Interviewer: The target is small ribosomal subunit protein uS15 from Synechococcus sp.: MALLQQEKQQIIESYRLHDTDTGSAEVQVALLTSRINQLSQHLQRNPKDFNSRRGLLMMIGRRKRLLNYIAKHSPDRFRELAERLNIRVKK

The starting design is an 87-residue minibinder: DNMEIETLFDELEFIANVLELVIKEFGIDDKEAKKKLKELKKRLKKFKKDFEKKEEGTQDDLDELYEIGDLADEIRDLLIEAIEAMQ

Folding the sequences together gives this model.
């Protein structure tokens, strides 16, 4: 349970207006990004939470595969997604 | 185009940092995972240096990033297995 129901619905609504439906790869990337950010912050405070580490590893793998898929099949959609999500992290 | 390559590269750098953090926090003494992580970081560093010298990226650059991603997947799987064995 990474997201509150309200947060999940707001993310879905935002990306649905941009494209087509709630199941799109872009929606999944956006949901994963929010969950990954929350879990990363949690792990900085609780570094020995083994279940959260497994969850983080699973989510980064899934997001990477979705990003690769979008980039390969829809470069224009990938550009819009990357700009909106600010996926370049770090600093 | 270059934005696609740069964004995929940034994702792989983020993943490498996560993998390294997991190894350090769990103290996982898995030689294969540690060796593969060193290779992953080396390939990313080389990619960044080589790409900065180019005006425009190519499909070969994307193919290299996909291969680096495969290596990251191997490390991730090793770490997930190690975590599950501890439970």
């Amino acid at each position: 349970m990474a997201l509150l129901q309200q947060e999940k619905q707001q993310i879905i609504e935002s990306y649905r207006l941009h494209d087509t439906d709630t199941g799109s790869a872009e929606v999944q990337v956006a949901l994963l990004t929010s969950r990954i950010n929350q879990l990363s912050q949690h792990l900085q405070r609780n570094p020995k939470d083994f279940n959260s580490r497994r969850g983080l590893l699973m989510m980064i793998g899934r997001r990477k595969r979705l990003l690769n898929y979008i980039a390969k099949h829809s470069p224009d959609r990938f550009r819009e997604l990357a700009e909106r999500l600010n996926i370049r992290v770090k600093k | 185009d270059n934005m696609e390559i740069e964004t995929l590269f940034d994702e792989l750098e983020f993943i490498a940092n996560v993998l390294e953090l997991v190894i350090k926090e769990f103290g996982i003494d898995d030689k294969e995972a540690k060796k593969k992580l060193k290779e992953l970081k080396k390939r990313l560093k080389k990619f960044k240096k080589d790409f900065e010298k180019k005006e425009e990226g190519t499909q070969d650059d994307l193919d290299e990033l996909y291969e680096i991603g495969d290596l990251a997947d191997e490390i991730r799987d090793l770490l997930i297995e190690a975590i599950e064995a501890m439970q």

How does it sit?

Designer: Its first and third helices lie against a largely helical face of the target. Binder Phe14, Ile15, Val18 and Val22 cover target Ile36, Leu56, Leu57 and Ile60, while binder Asp1, Glu11, Asp73 and Glu84 pair with target Arg79, Arg63, Lys64 and Arg54, respectively. All structures and outcomes here are computed, not measured, with each effect drawn from comparing modelled interfaces.

Interviewer: What happens with aspartate in place of Glu4, in the binder's first helix?

Designer: It is predicted to bind worse, so the start remains the running best. Glutamate rests against target Ala71 and Phe78. Aspartate keeps the charge with less hydrocarbon to offer that nonpolar patch, but this explanation is tentative because the candidate cannot be placed reliably.

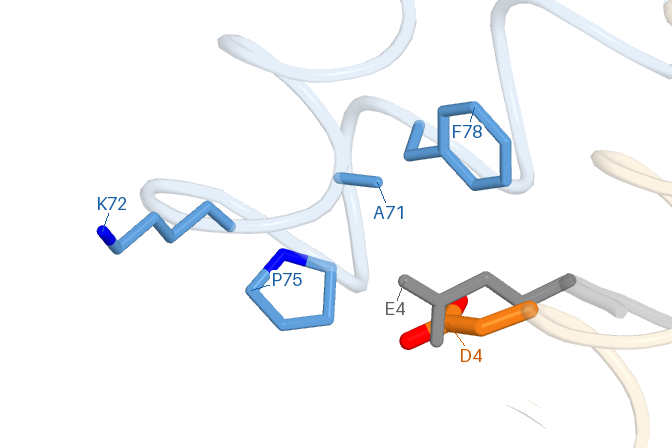
Aspartate (orange) in place of binder Glu4 (gray), with target Ala71, Lys72, Pro75 and Phe78 in blue. Here and below, any dashes link polar atoms that lie close in one sampled model; the discussion ignores those that don't recur across predictions.

Interviewer: And serine in place of Leu79, in the binder's third helix?

Designer: The mutation is predicted to be tolerated, without displacing the running best. Both side chains only graze target Leu57, so shrinking this one probably costs the interface little.

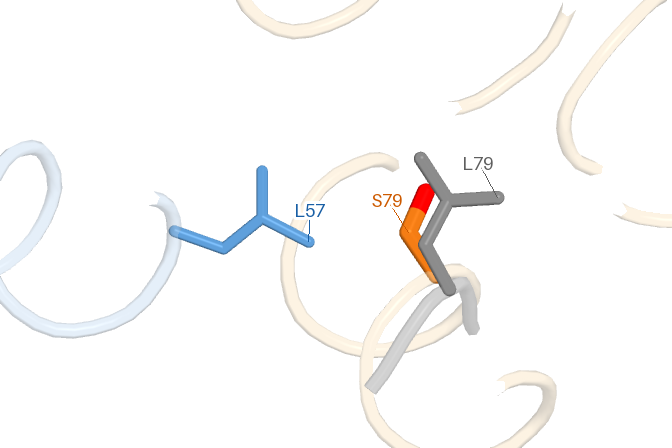
Serine in place of binder Leu79, with target Leu57.

Interviewer: What about methionine in place of Phe26, late in the binder's first helix?

Designer: This candidate is predicted to bind far better and becomes the running best. Methionine lies against target Phe50 and Arg53, just as phenylalanine does, while binder Met86 loses touch with that same Phe50. The contacts alone don't explain the gain, though a flexible chain may fit here more easily than a rigid ring.

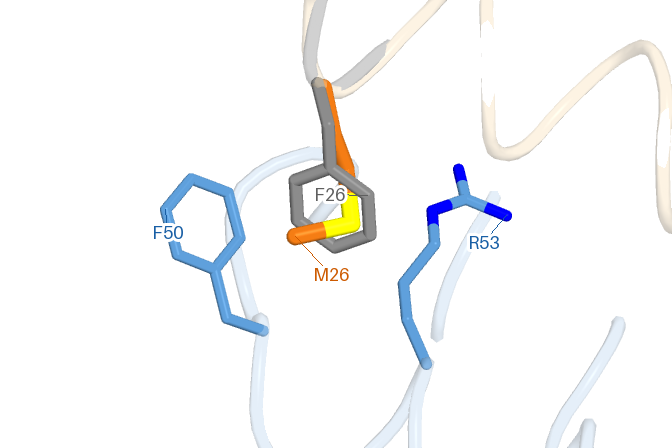
Methionine in place of binder Phe26, with target Phe50 and Arg53.

Interviewer: With Met26 carried forward, how does glutamine in place of Leu21 fare, in the same helix?

Designer: It is predicted to be severely damaging, so leucine stays. In the running best, leucine leans on target Arg53, whose hydrocarbon stem may prefer a nonpolar neighbour. The glutamine candidate has no trustworthy pose, leaving its contacts unknown.

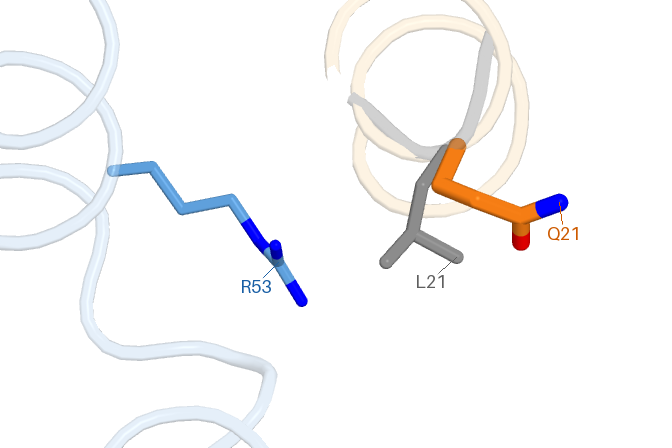
Glutamine in place of binder Leu21, overlaid on the earlier design's pose, with target Arg53.

Interviewer: And tyrosine in place of Leu21?

Designer: That too is predicted to bind far worse and is set aside. Tyrosine trades the packing against target Arg53 for a hydrogen bond to the backbone of target Leu43. Together, these mutations suggest that a compact, nonpolar side chain suits the position.

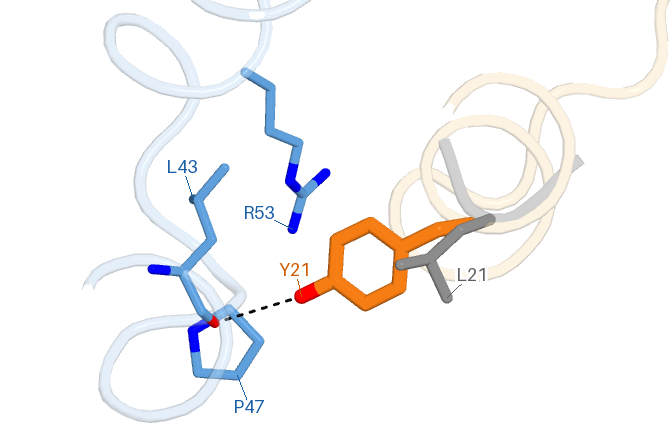
Tyrosine in place of binder Leu21, with target Leu43, Pro47 and Arg53.

Interviewer: What does glutamine in place of Phe14 do, midway along the binder's first helix?

Designer: The candidate is predicted to bind far worse, and phenylalanine is kept. The ring covers target Ile36, whereas glutamine hydrogen bonds to target Asn37 and Arg63. Elsewhere, binder Leu21 reaches target Gln44 and binder Glu25 gains contacts with target Pro47 and Arg53, but binder Met26 leaves target Phe50. The additions apparently cannot repay the lost hydrophobic packing.

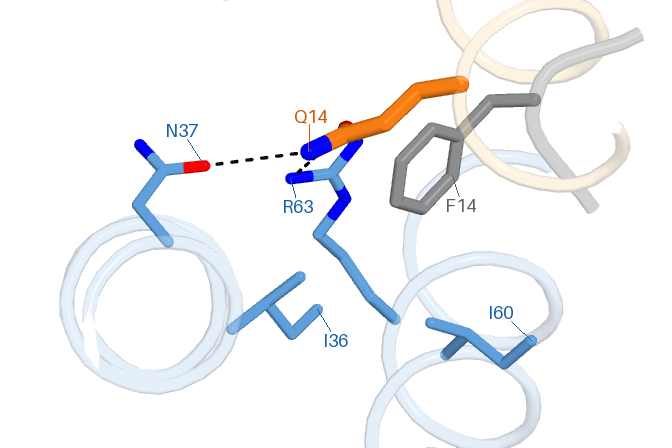
Glutamine in place of binder Phe14, with target Ile36, Asn37, Ile60 and Arg63.

Interviewer: Near the start of that helix, what about glutamine in place of Met3?

Designer: It is predicted to be very damaging and is dropped. Methionine lies along target Arg79 and Glu83; glutamine keeps the former but exchanges the latter for target Val89. The two side chains are similar in size, so the polar amide is a plausible culprit.

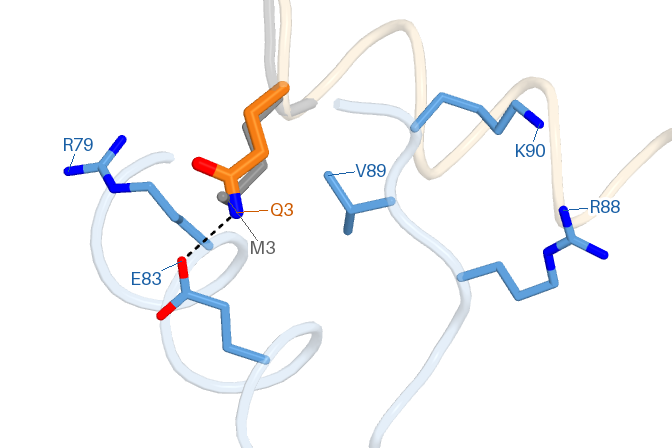
Glutamine in place of binder Met3, with target Arg79, Glu83 and Val89.

Interviewer: Next door, how does valine in place of Glu4 compare?

Designer: This mutation is predicted to be advantageous and joins Met26 in the running best. Glutamate at this stage touches target Pro75 and Phe78, while valine touches only Phe78. Since aspartate is also short yet fares worse, the benefit probably comes from putting an uncharged, hydrophobic group beside the aromatic ring.

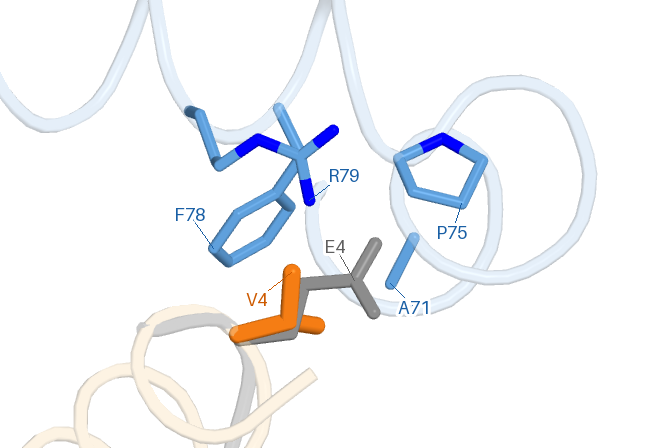
Valine in place of binder Glu4, with target Ala71, Pro75, Phe78 and Arg79.

Interviewer: On that background, what about tyrosine in place of Met3?

Designer: It is predicted to bind about equally well, so methionine stays. Tyrosine retains target Arg79 and Glu83 and adds target Ala82, while binder Val4 picks up target Pro75. Its ring may supply the nonpolar surface that glutamine lacks.

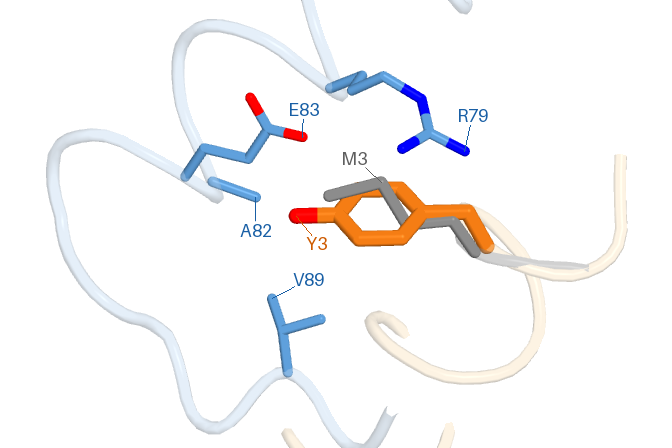
Tyrosine in place of binder Met3, with target Arg79, Ala82, Glu83 and Val89.

Interviewer: And lysine in place of Asp63, in the binder's third helix?

Designer: The charge reversal is predicted to be neutral and is not carried forward. Neither residue keeps a consistent contact with the target, which probably explains the indifference.

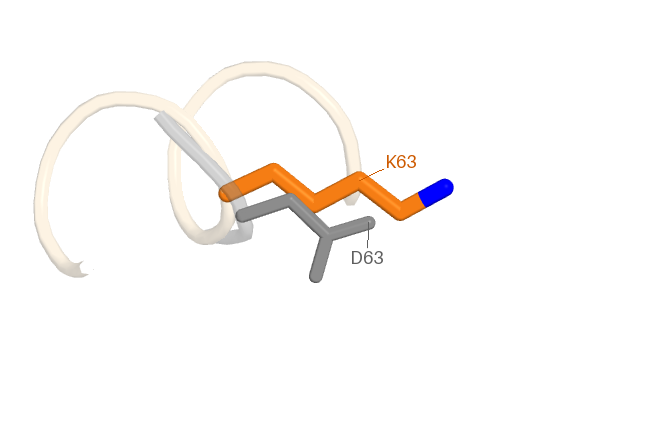
Lysine in place of binder Asp63, with no target residue near enough to draw.

Interviewer: Further along that helix, what does methionine in place of Arg76 do?

Designer: Predicted binding hardly changes, and the running best stands. Arginine rests on target Leu57 and Gly61, close to the like charge of target Arg65. Methionine removes that repulsion but keeps only the glycine contact. Binder Asp73 now pairs with target Arg65 and binder Phe14 reaches target Ile60, while binder Val18 loses target Leu56. The gains and losses may cancel.

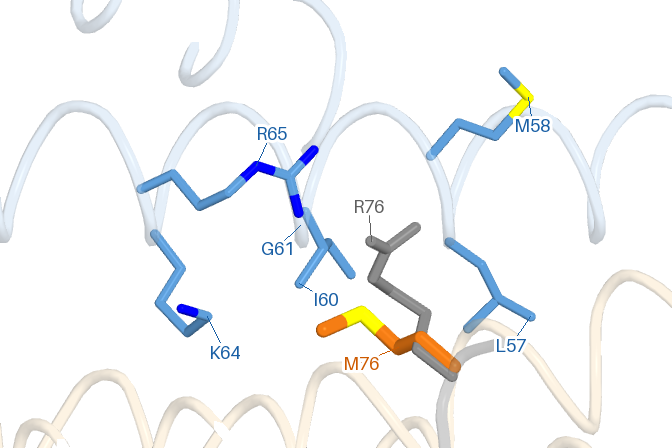
Methionine in place of binder Arg76, with target Leu57, Gly61 and Arg65.

Interviewer: Back in the binder's first helix, how about valine in place of Asp10?

Designer: It is predicted to be tolerated, though it isn't adopted. Aspartate touches target Val89 here, and valine adds target Arg88. Extra contact with this loop seems to count for little.

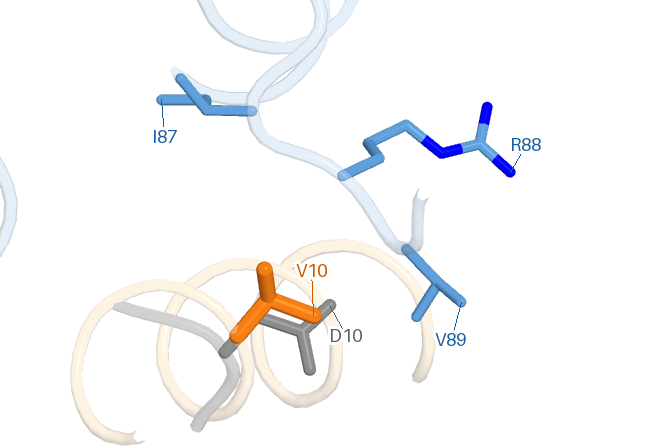
Valine in place of binder Asp10, with target Ile87, Arg88 and Val89.

Interviewer: A turn earlier, what about tryptophan in place of Glu6?

Designer: The candidate is predicted to bind much as before, so glutamate remains. Neither side chain settles against the target, and a large ring presumably offers little without a surface to cover.

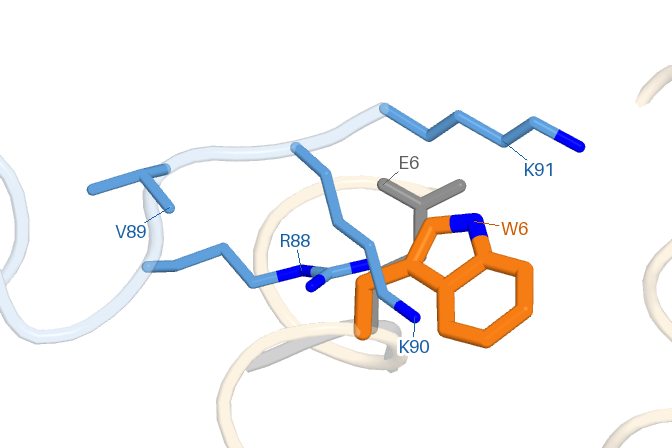
Tryptophan in place of binder Glu6, with target Arg88, Val89, Lys90 and Lys91.

Interviewer: And aspartate in place of Glu6?

Designer: Again the mutation is predicted to be neutral, leaving the running best unchanged. Unlike glutamate, aspartate meets target Lys91 and forms a salt bridge. Such pairs can bring little net benefit when water competes for both charges, which may be the case here.

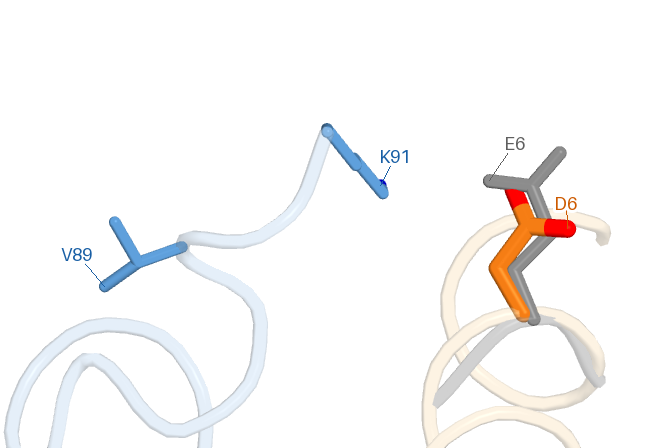
Aspartate in place of binder Glu6, with target Val89 and Lys91.

Interviewer: What happens with proline in place of Phe14 in the binder?

Designer: It is predicted to bind far worse and is discarded. The packing against target Ile36 disappears, and proline finds no lasting partner. Binder Val18 also loses target Leu56, although binder Ile80 gains target Arg54. As with glutamine, losing the ring is the likely cost, and proline may distort the helix too.

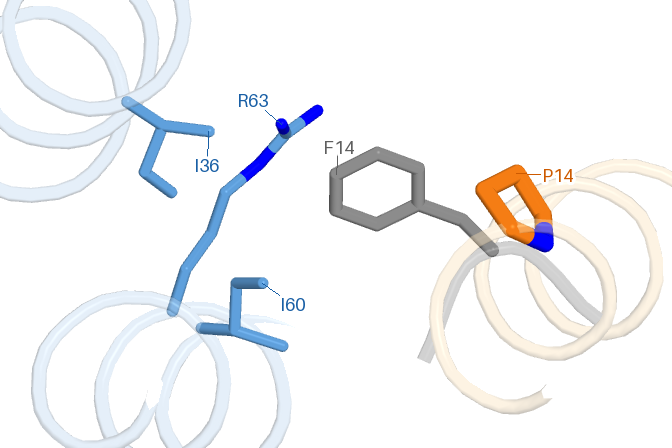
Proline in place of binder Phe14, with target Ile36, Ile60 and Arg63.

Interviewer: Late in the binder's third helix, how does leucine in place of Ile83 fare?

Designer: It is predicted to bind better, giving a new running best. Isoleucine contacts target Arg54, while leucine also reaches target Phe50 and Arg53. Binder Glu25, Met26 and Gln87 gain packing with target Pro47, Lys48 and Phe50, respectively. Meanwhile, binder Glu25 loses its salt bridge to target Arg53, and binder Gln87 its hydrogen bond to target Asn51. Branching further from the backbone seems to fill this patch well enough to outweigh those losses.

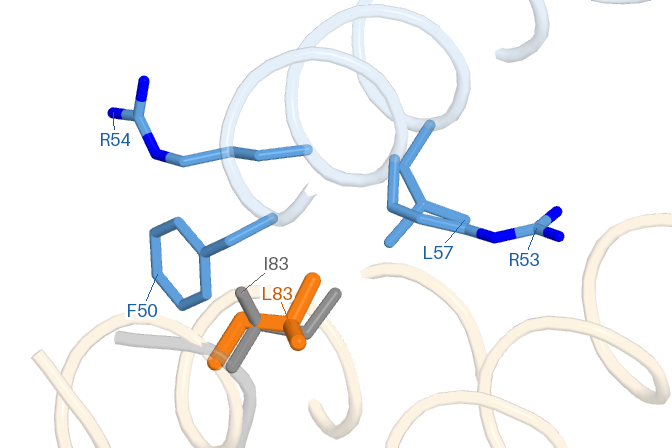
Leucine in place of binder Ile83, with target Phe50, Arg53, Arg54 and Leu57.

Interviewer: What about aspartate in place of Glu25, in the binder's first helix?

Designer: That is predicted to be tolerated, with no real gain, so glutamate stays. Both lie against target Pro47 and Arg53. Aspartate forms a salt bridge with that arginine but gives up a backbone hydrogen bond with target Lys48, perhaps an even trade.

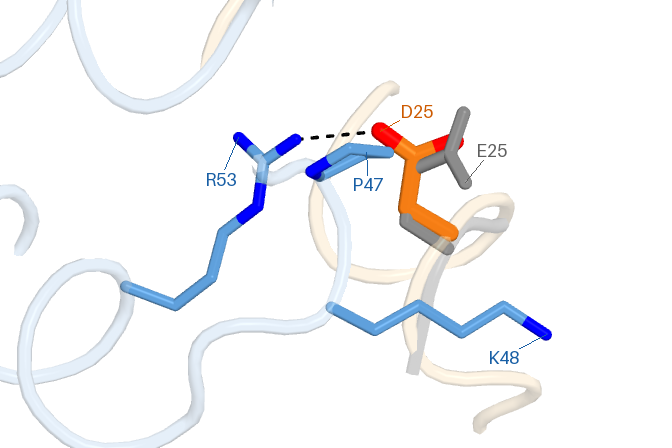
Aspartate in place of binder Glu25, with target Pro47, Lys48 and Arg53.

Interviewer: And tryptophan in place of Asp1, in the binder's opening loop?

Designer: The mutation is predicted to be highly damaging and is not kept. Aspartate forms a salt bridge with target Arg79, whereas tryptophan makes no stable contact. This particular charge pair appears to matter.

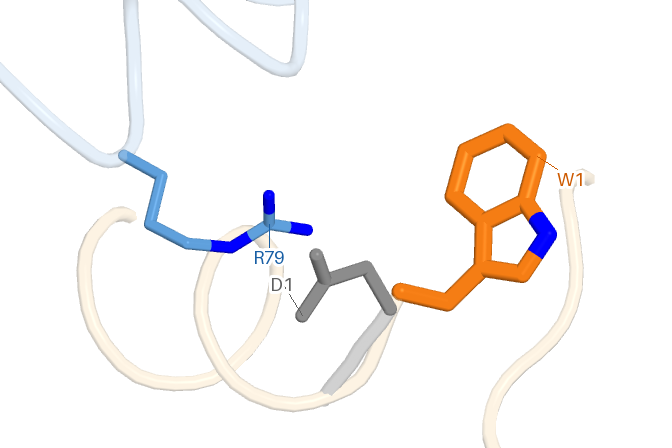
Tryptophan in place of binder Asp1, with target Arg79.

Interviewer: Which design comes out best overall?

Designer: The one with valine in place of Glu4, methionine in place of Phe26 and leucine in place of Ile83. It is predicted to bind far better than the start, and its interface is modelled with confidence.

Its sequence is: DNMVIETLFDELEFIANVLELVIKEMGIDDKEAKKKLKELKKRLKKFKKDFEKKEEGTQDDLDELYEIGDLADEIRDLLIEALEAMQ

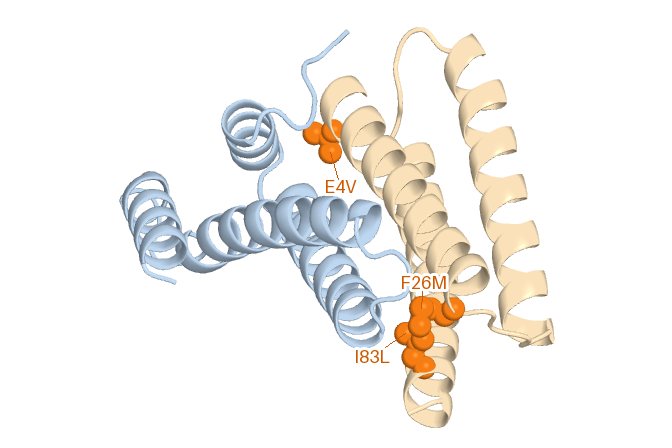
The whole final complex, with the target pale blue, the binder pale orange and the side chains that differ from the start as orange spheres.

Interviewer: So what does this target want from a binder?

Designer: The predictions favor well-fitted nonpolar side chains flanked by acidic ones. At one end, that means methionine or tyrosine at binder position 3 against target Arg79 and Glu83, valine at 4 against target Phe78, and aspartate at 1 to pair with target Arg79. In the middle, they favor binder Phe14 over target Ile36. At the other end, flexible Met26 and branched Leu83 on the binder share target Phe50 and Arg53. Leucine is also favored at binder position 21, although it is not among the final design's contacts.

Binder Ile15, Val18, Val22 and Ile80 continue the hydrophobic surface, and binder Glu11, Asp73 and Glu84 supply salt bridges, though no candidate tests them. Binder positions 6, 10, 25, 63, 76 and 79 accept the mutations tried.

The predictions argue against glutamine at binder positions 3, 14 and 21, tyrosine at 21, proline at 14, aspartate at 4 and tryptophan at 1. On this surface, they generally favor keeping hydrophobic packing over trading it for new hydrogen bonds.